# Reading a binder interface: minibinder variants against an Mrr domain protein

The target is the restriction endonuclease type IV Mrr domain-containing protein from Methylococcales.

Target sequence: MRPSAVRLFRECGIDVHEVYQNINVKRDGEGLELDLLVVNEKDAVAIECKNNLSIDDVNEHLARLDKIKRLMPRYKDNRILGAVAGMIIPDNVATYAIRKGLYVIGQNGDHLELRNESVFVPNVW

Starting minibinder sequence: DSSSKSSFEKVIIATVYTLLEIKKYEKSGGKGSRKKARILKKALKDAIDSRNFSALFFLYFFLKNQ

Computed backbone of the complex, before any changes:
């Protein structure tokens, strides 16, 4: 048994550096509205949340992701990852979002969890 | 290691769940629902701003079990 594993569990706590909600940024005539950005040292995950997620919601979020580094250059050295989340996500919407390289967070029984398979490789913006 | 990935994911899930519940109450449109949404928004904002992840997880488990 490795004592460092126990110590790591207690000392690491939460590997999250920043959490921002309801971001509204305007820069050089462009705008970005984002529900949630969760940041650690390596990654910044931009998350769009809808109770009932649609294809249009996914497309709007893809457009946001294309603008993040330009509008928020403080994250230029992070991997920008995308996620969409919903209580209701039709199968075709989930499939579409996954094909676009997004993480999909939906209900599975009594929990929210990632719907992406372990072989999924996210797009990096 | 796997604990670090798990806690990053746990924060994402807890925050997303809380936000979805807030949006649900806002959409319901009743006076009680809008008041509950405002209370939850403030609690979430306070937890995030102070990096009080224990409060965040309490909110998540409270909402999940109601």
């Amino acid at each position: 048994m490795r004592p460092s594993a126990v110590r790591l569990f207690r000392e690491c706590g939460i590997d999250v550096h920043e959490v921002y909600q309801n971001i509204n940024v305007k820069r050089d005539g462009e705008g970005l509205e984002l529900d949630l950005l969760v940041v650690n040292e390596k990654d910044a995950v931009a998350i769009e949340c809808k109770n009932n997620l649609s294809i249009d919601d996914v497309n709007e979020h893809l457009a946001r992701l294309d603008k993040i580094k330009r509008l928020m250059p403080r994250y230029k050295d992070n991997r920008i990852l995308g996620a969409v989340a919903g209580m209701i996500i039709p199968d075709n919407v989930a499939t579409y979002a996954i094909r676009k390289g997004l993480y999909v967070i939906g209900q599975n029984g009594d929990h929210l969890e990632l719907r992406n398979e372990s072989v999924f490789v996210p797009n990096v913006w | 290691d796997s604990s670090s990935k798990s806690s990053f994911e746990k924060v994402i899930i807890a925050t997303v769940y809380t936000l979805l519940e807030i949006k649900k109450y806002e959409k319901s449109g009743g006076k009680g629902s809008r008041k509950k949404a405002r209370i939850l928004k403030k609690a979430l904002k306070d937890a995030i701003d102070s990096r009080n992840f224990s409060a965040l997880f309490f909110l998540y488990f409270f909402l999940k079990n109601q």

Every structure here is a computer model, and every change in binding is an estimate from such models that no experiment has yet tested.

## K to E at position 24, S to E at position 54

The starting design is the first reference. Its K24, on helix 1, only grazes the target's N51, while S54, on helix 3, has no lasting contact with the target. Both become E, so one positive charge is reversed and one small polar residue gains length and negative charge. Does the interface gain or lose?

Predicted binding is stronger, and both substitutions carry forward into a new reference. E24 now hydrogen-bonds to the target's N51, and E54 packs against its V6. Elsewhere, the binder's K64 gives up a hydrogen bond to the target's H111. The new contacts plausibly outweigh that loss, though the pair cannot be separated.

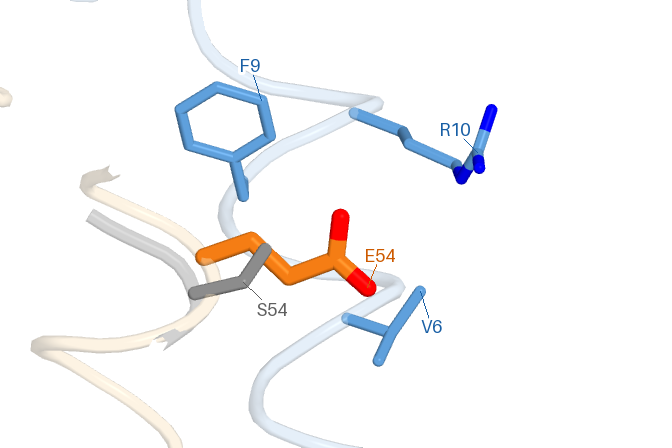
S to E at position 54, with the old side chain in gray, the new one in orange and the target's V6, F9 and R10 in blue. Each close-up shows one of several predicted models, with close polar atoms joined by dashes; a bond that most other predictions lack is treated as absent in the text.

## I to D at position 13, F to K at position 53

In the reference, I13 on helix 1 packs against the target's I105 and L112. F53 on helix 3 rests on F9, I14 and V16 of the target. What happens when one greasy residue becomes negatively charged and the other positively charged?

Predicted binding is much weaker, so the reference stands. The model does not place either new side chain reliably, which leaves no new contacts to read. A likely reason is that charge is poorly matched to the nonpolar target residues that I13 and F53 had been touching.

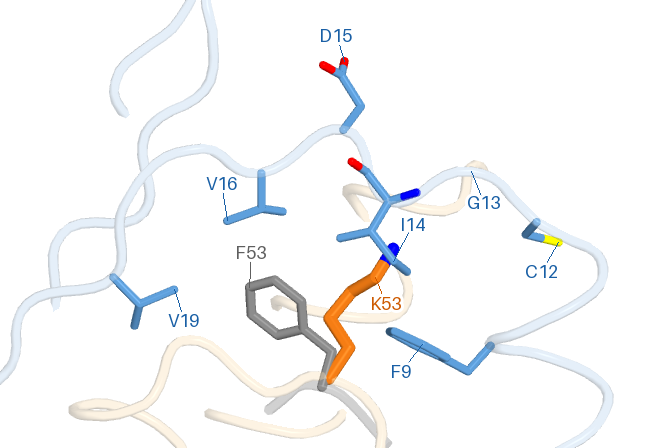
F to K at position 53, laid onto the earlier design's pose, near the target's F9, C12, G13, I14, D15, V16 and V19.

## L to K at position 20, E to Q at position 24

L20 sits on helix 1 among the target's C49, K50, N51, G86, M87 and L112. One helical turn along, E24 holds its hydrogen bond to N51. Suppose L20 becomes K, and E24 becomes Q, which keeps the shape but drops the charge. Can the site absorb both?

Predicted binding is much weaker, and neither substitution is kept. Neither K20 nor Q24 settles into a dependable position in the model. The new positive charge at position 20 probably suits this largely nonpolar patch badly, especially with the target's own K50 close by. What Q24 contributes remains unclear.

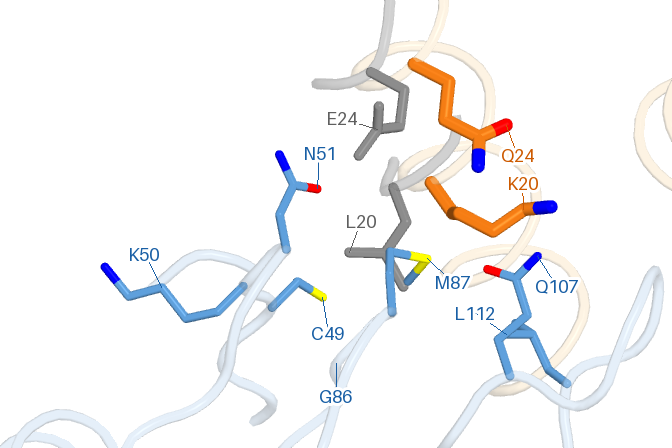
L to K at position 20 and E to Q at position 24, near the target's C49, K50, N51, G86, M87, Q107 and L112.

## K to Y at position 10, F to W at position 58

K10, on helix 1, makes no steady contact with the target. F58, on helix 3, packs against the target's R2. Both positions now receive large aromatic residues. Is extra ring surface useful at the rim of the interface?

Predicted binding is weaker, and the reference is unchanged. The modelled positions of Y10 and W58 are too uncertain to interpret. The earlier contacts say little about the cause either; the added bulk of W58 may simply fit less well than F58.

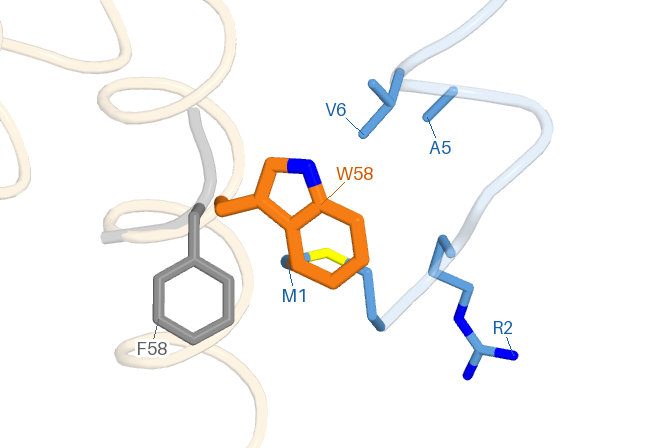
F to W at position 58, near the target's M1, R2, A5 and V6.

## S to N at position 4, E to G at position 9

S4 lies in the loop before helix 1 and does not hold on to the target. E9, early in helix 1, brushes the target's L114. The variant carries N4 and G9. With so little contact at stake, should anything change?

Predicted binding is weaker, and the reference keeps S4 and E9. No trustworthy placement emerges for either replacement. Because glycine is known to make helices more flexible, G9 may disturb helix 1, which carries much of the interface. That is an inference, and N4 could also play a part.

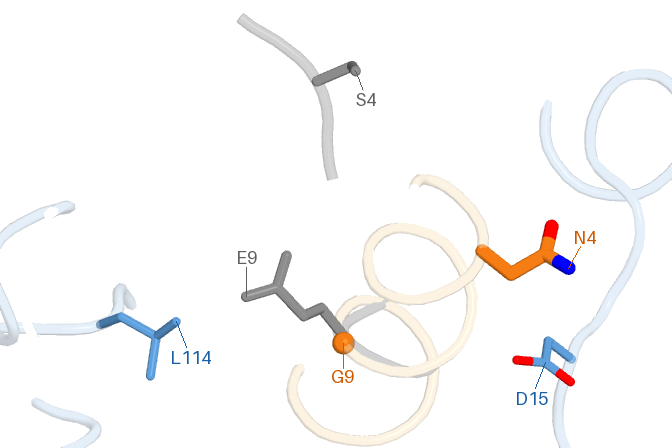
S to N at position 4 and E to G at position 9, laid onto the earlier design's pose, near the target's D15 and L114.

## F to V at position 8, F to L at position 53

F8, on helix 1, packs against the target's V16, V38, V39, N40, D43 and V45. F53 covers F9, I14 and V16 from helix 3. Both replacements stay hydrophobic but lose the aromatic ring. Is greasiness alone enough?

Predicted binding is much weaker, and both F residues stay in the reference. The model leaves V8 and L53 without a clear position. V and L are smaller than F, so they probably fill less of the space against the target, although the two effects cannot be told apart.

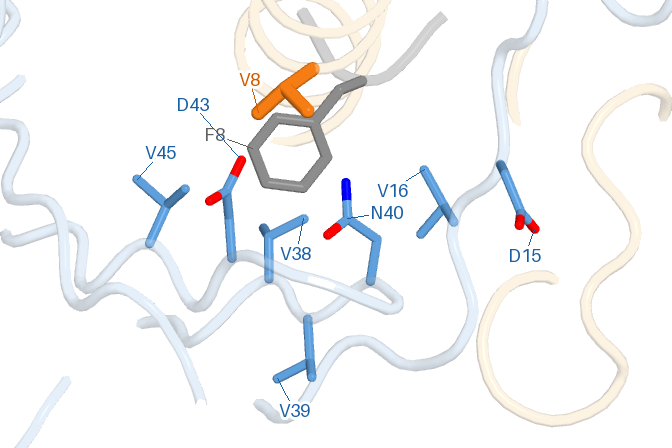
F to V at position 8, near the target's D15, V16, V38, V39, N40, D43 and V45.

## I to G at position 48, R to Y at position 51

I48, on helix 2, packs against the target's V19. R51, in the following loop, uses its side chain to hydrogen-bond to the backbone of the target's H17. The variant has G48, with no side chain beyond hydrogen, and Y51, an uncharged ring. How much do these two contacts matter?

Predicted binding is much weaker, and the reference does not move. Neither altered residue has a well-defined place in the model. G48 cannot offer the hydrophobic side chain that met V19, which is a probable part of the loss. Y51 may contribute as well.

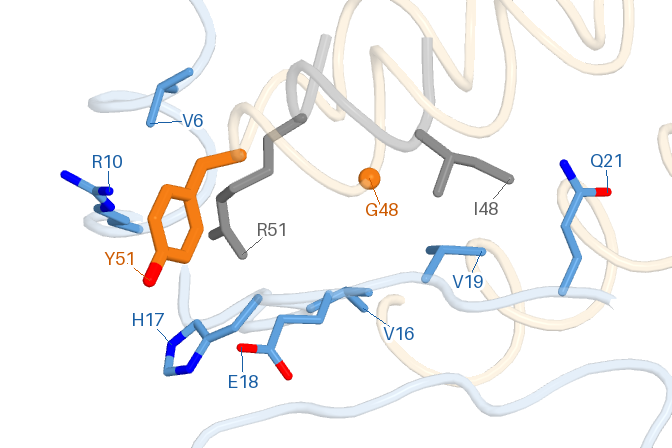
R to Y at position 51 and I to G at position 48, near the target's V6, R10, V16, H17, E18, V19 and Q21.

## K to S at position 23, F to M at position 58

K23, on helix 1, lies along the target's C49; in the starting design it also formed a salt bridge with D35. F58 again packs against R2. Here K23 shrinks to S, and F58 becomes the flexible, non-aromatic M. Would you expect the design to tolerate this?

Predicted binding is much weaker, so K23 and F58 remain. The model offers no firm view of S23 or M58. S is short and uncharged, so it probably cannot replace the reach and positive charge of K23. The share due to M58 is unknown.

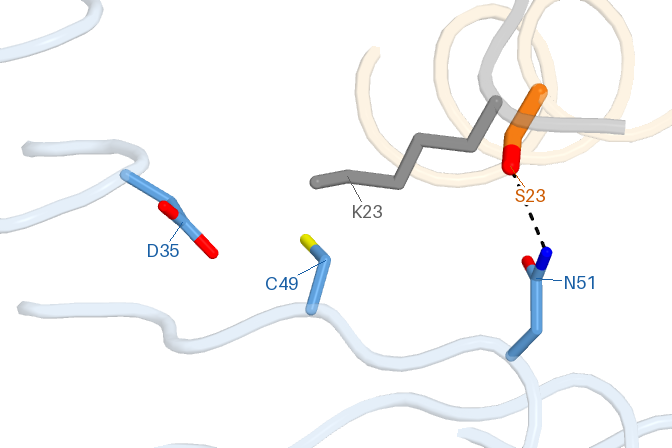
K to S at position 23, near the target's D35, C49 and N51.

## I to L at position 13, R to K at position 51

Both positions return with gentler replacements. I13 touches the target's I105 and L112, and R51 hydrogen-bonds to the backbone of H17. L13 keeps the hydrophobic character, and K51 keeps the positive charge. Is similar chemistry sufficient?

Predicted binding is essentially unchanged, and the reference is retained. L13 still packs against I105 but no longer L112, while K51 keeps the hydrogen bond to the backbone of H17. The binder's F57 also loses its contact with the target's I14. Preserved character at both sites probably explains the near-equal result.

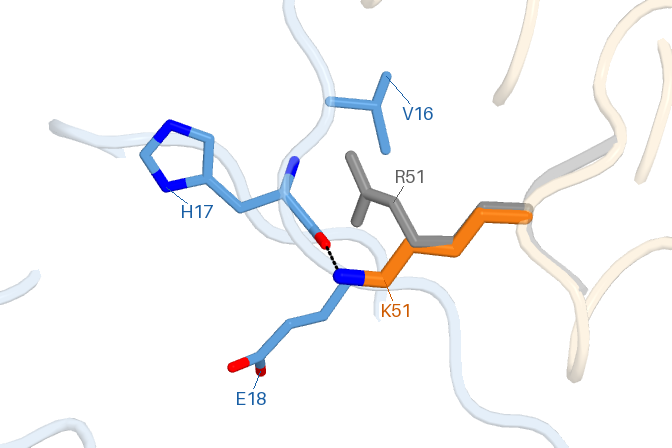
R to K at position 51, near the target's V16, H17 and E18.

## I to A at position 48, F to V at position 61

I48 still packs against the target's V19, and F61, on helix 3, has no steady target contact. The substitutions trim both, to A48 and V61. Does a small hydrophobic residue do the work of a larger one?

Predicted binding is much weaker, and I48 and F61 stay. The variant's model does not resolve where A48 or V61 sits. A48 has less surface to set against V19, a plausible reason for the drop, but F61 may matter to the binder's own packing, so the blame is shared.

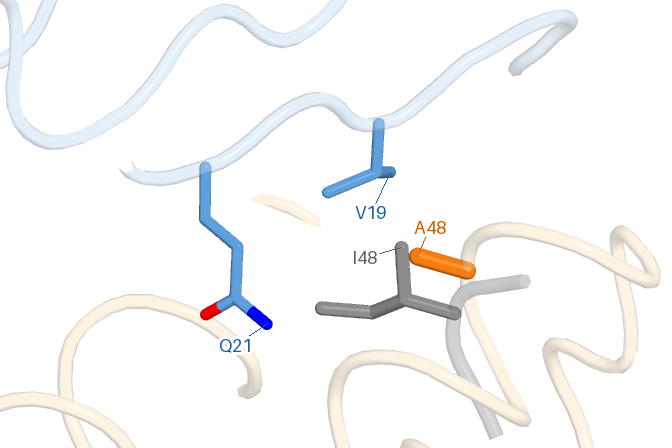
I to A at position 48, near the target's V19 and Q21.

## T to L at position 15, K to I at position 64

T15, on helix 1, packs against the target's L36. K64, near the end of helix 3, lightly touches D110 and H111. Each gives way to a hydrophobic residue. Will the target welcome more greasy surface here?

Predicted binding is much stronger, and L15 and I64 join the reference. L15 packs against both V19 and L36, while I64 only skims D110. Nearby, the binder's V16 and L20 reach the target's A85, and L19 packs on C49; F57 loses I14. Greater hydrophobic contact around L15 is a likely reason, though I64 arrived with it.

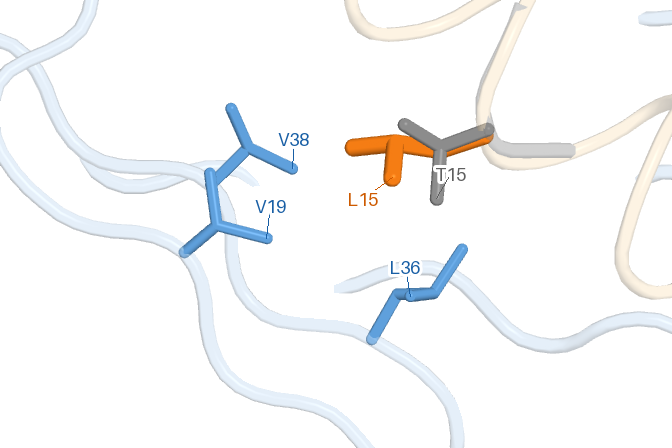
T to L at position 15, near the target's V19, L36 and V38.

## F to M at position 8, L to A at position 20

F8 packs against the target's V16, V38, V39, N40 and V45. L20 contacts C49, K50, N51, A85, G86 and M87, and its backbone hydrogen-bonds to N51. M8 is long and flexible; A20 is much smaller. Which contacts survive?

Predicted binding is much weaker, and the reference keeps F8 and L20. M8 holds all of F8's listed neighbors, but A20 retains only M87. The binder's I13, V16 and Y17 also lose contacts with I105, I47 and M87 respectively. Y17 gains a hydrogen bond to the backbone of D110, and F57 regains I14. The space left by the smaller A20 is the likelier cause, without clearing M8.

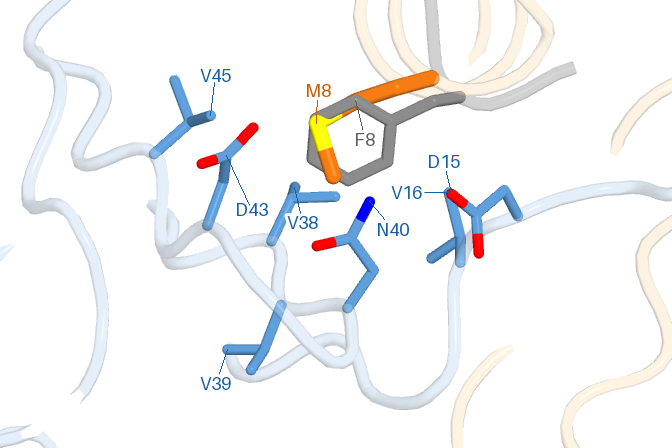
F to M at position 8, near the target's D15, V16, V38, V39, N40, D43 and V45.

## E to W at position 54, F to Y at position 58

In the present reference, E54 packs against the target's F9 and F58 just reaches V6. The variant places a large aromatic W at 54 and adds a hydroxyl group at 58. Does helix 3 benefit?

Predicted binding is weaker, so E54 and F58 are kept. W54 packs against V6 instead of F9, Y58 finds no lasting contact, and the binder's L20 loses N51. These shifts are modest and do not fully explain the result.

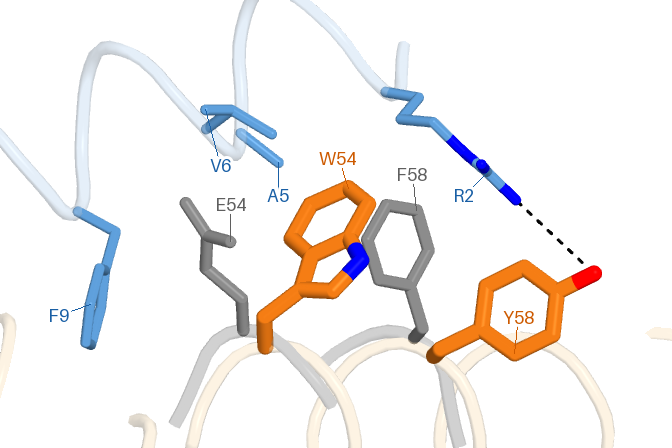
E to W at position 54 and F to Y at position 58, near the target's R2, A5, V6 and F9.

## T to I at position 18, L to K at position 19

T18, on helix 1, has no steady target contact. Its neighbor L19 packs against the target's L36 and C49. T18 becomes the hydrophobic I, and L19 becomes K. Charge now enters a spot that had been greasy: help or hindrance?

Predicted binding is stronger, and I18 and K19 enter the reference. K19 hydrogen-bonds to the target's Q21 and N22 while still packing against L36, though C49 is given up. I18 remains without a target contact, and S7 loses a hydrogen bond to the backbone of G13. K19 probably benefits from its polar neighbors; I18's share is unresolved.

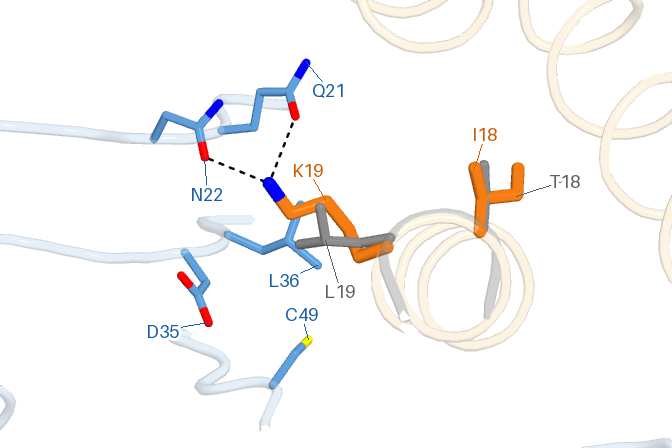
L to K at position 19 and T to I at position 18, near the target's Q21, N22, D35, L36 and C49.

## L to F at position 20, I to S at position 48

L20 packs against the target's C49, K50, N51, A85, G86 and M87, and I48 against V19 and Q21. F20 is larger and aromatic; S48 is small and polar. Can new shape and new polarity compensate for what is removed?

Predicted binding is much weaker, and the reference holds. F20 keeps every listed neighbor except N51. S48 touches E18 and V19, and its side chain hydrogen-bonds to the backbone of V19. Small shifts also appear around the binder's S7, F8 and V11. So much contact survives that the contacts alone do not account for the size of the drop.

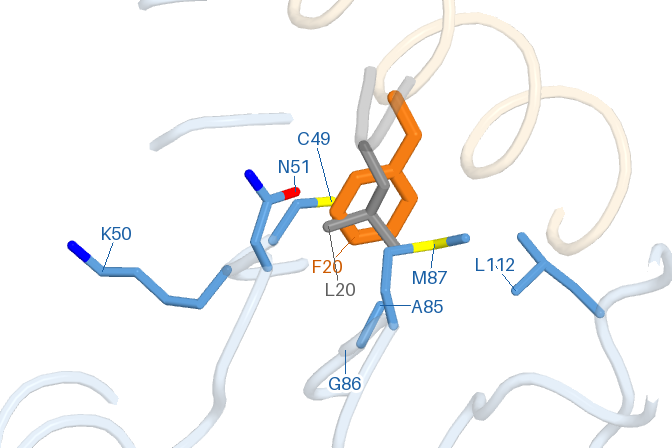
L to F at position 20, near the target's C49, K50, N51, A85, G86, M87 and L112.

## L to Y at position 15, Y to I at position 17

L15 packs against the target's V19 and L36, and Y17, also on helix 1, against L112. The variant puts an aromatic ring at 15 and removes one at 17. Does it matter where the ring sits?

Predicted binding is much weaker, and L15 and Y17 stay. The model gives neither new residue a position worth interpreting. Y15 is bulkier and more polar than L15, which may suit V19 and L36 less well, but losing the ring at 17 could count too.

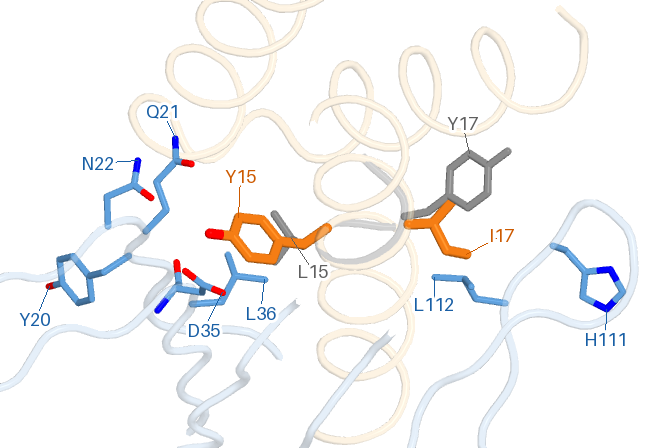
L to Y at position 15 and Y to I at position 17, laid onto the earlier design's pose, near the target's Y20, Q21, N22, D35, L36, H111 and L112.

## V to I at position 16, I to Y at position 48

V16, on helix 1, is surrounded by the target's I47, C49, A85, I105 and L112. I48 packs against V19 and Q21. I16 is only slightly larger than V16, while Y48 brings a bulky ring with a hydroxyl group. Is there room?

Predicted binding is much weaker, and the reference is again unchanged. Neither I16 nor Y48 is placed with any certainty. Extra size at one or both positions is a reasonable suspect, but the pair does not show which.

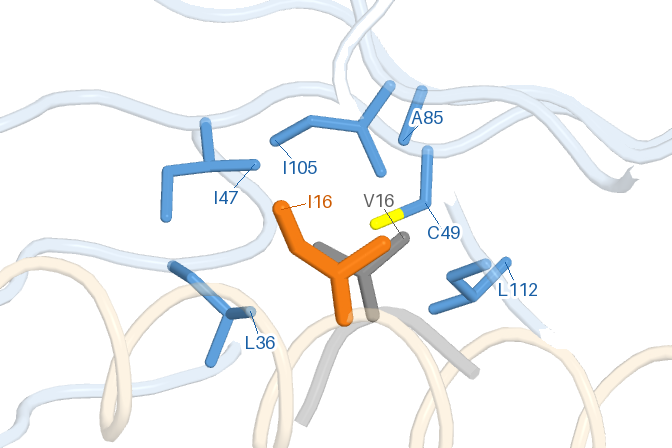
V to I at position 16, near the target's L36, I47, C49, A85, I105 and L112.

## The best design

The last reference is the best design overall. It carries E24, E54, L15, I64, I18 and K19, and its predicted binding is much stronger than that of the starting design.

Final minibinder sequence: DSSSKSSFEKVIIALVYIKLEIKEYEKSGGKGSRKKARILKKALKDAIDSRNFEALFFLYFFLINQ

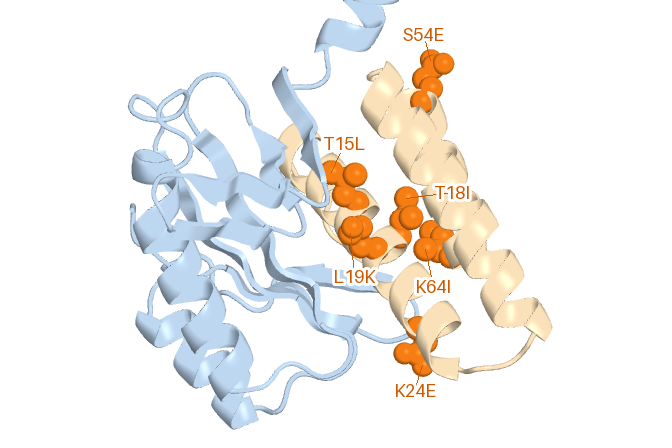
The whole final complex, with the target in pale blue, the binder in pale orange and the side chains that differ from the start as orange spheres.

## What this target wants from a binder

Substitutions always came in pairs, so these lessons are what the predictions favor, not proof about single residues.

Helix 1 carries most of the interface, and its core should be hydrophobic and closely fitted. The predictions favor F at 8, L at 15, V at 16 and L at 20. At 20, variants with charged, smaller and larger residues all fell far. Position 13 wants a hydrophobic residue: L in place of I made little difference, whereas the variant with D did badly. Y at 17 is also worth keeping.

Polar side chains pay at the edges of that core. K at 19 can meet the target's Q21 and N22 while lying along L36, and E at 24 can reach N51. K at 23 is better kept than cut to S.

From the rest of the binder, I at 48 should meet V19; variants with G, A, S or Y there all weakened greatly. Position 51 favors a positive side chain, R or K, that hydrogen-bonds to the backbone of H17. F at 53 suits the nonpolar patch around I14 and V16.

Avoid charge within the greasy core, and avoid trimming or enlarging its side chains on the assumption that hydrophobic character is enough. Be cautious, too, with positions that barely meet the target, such as 9 and 58: variants changed there also weakened, for reasons the contacts leave open.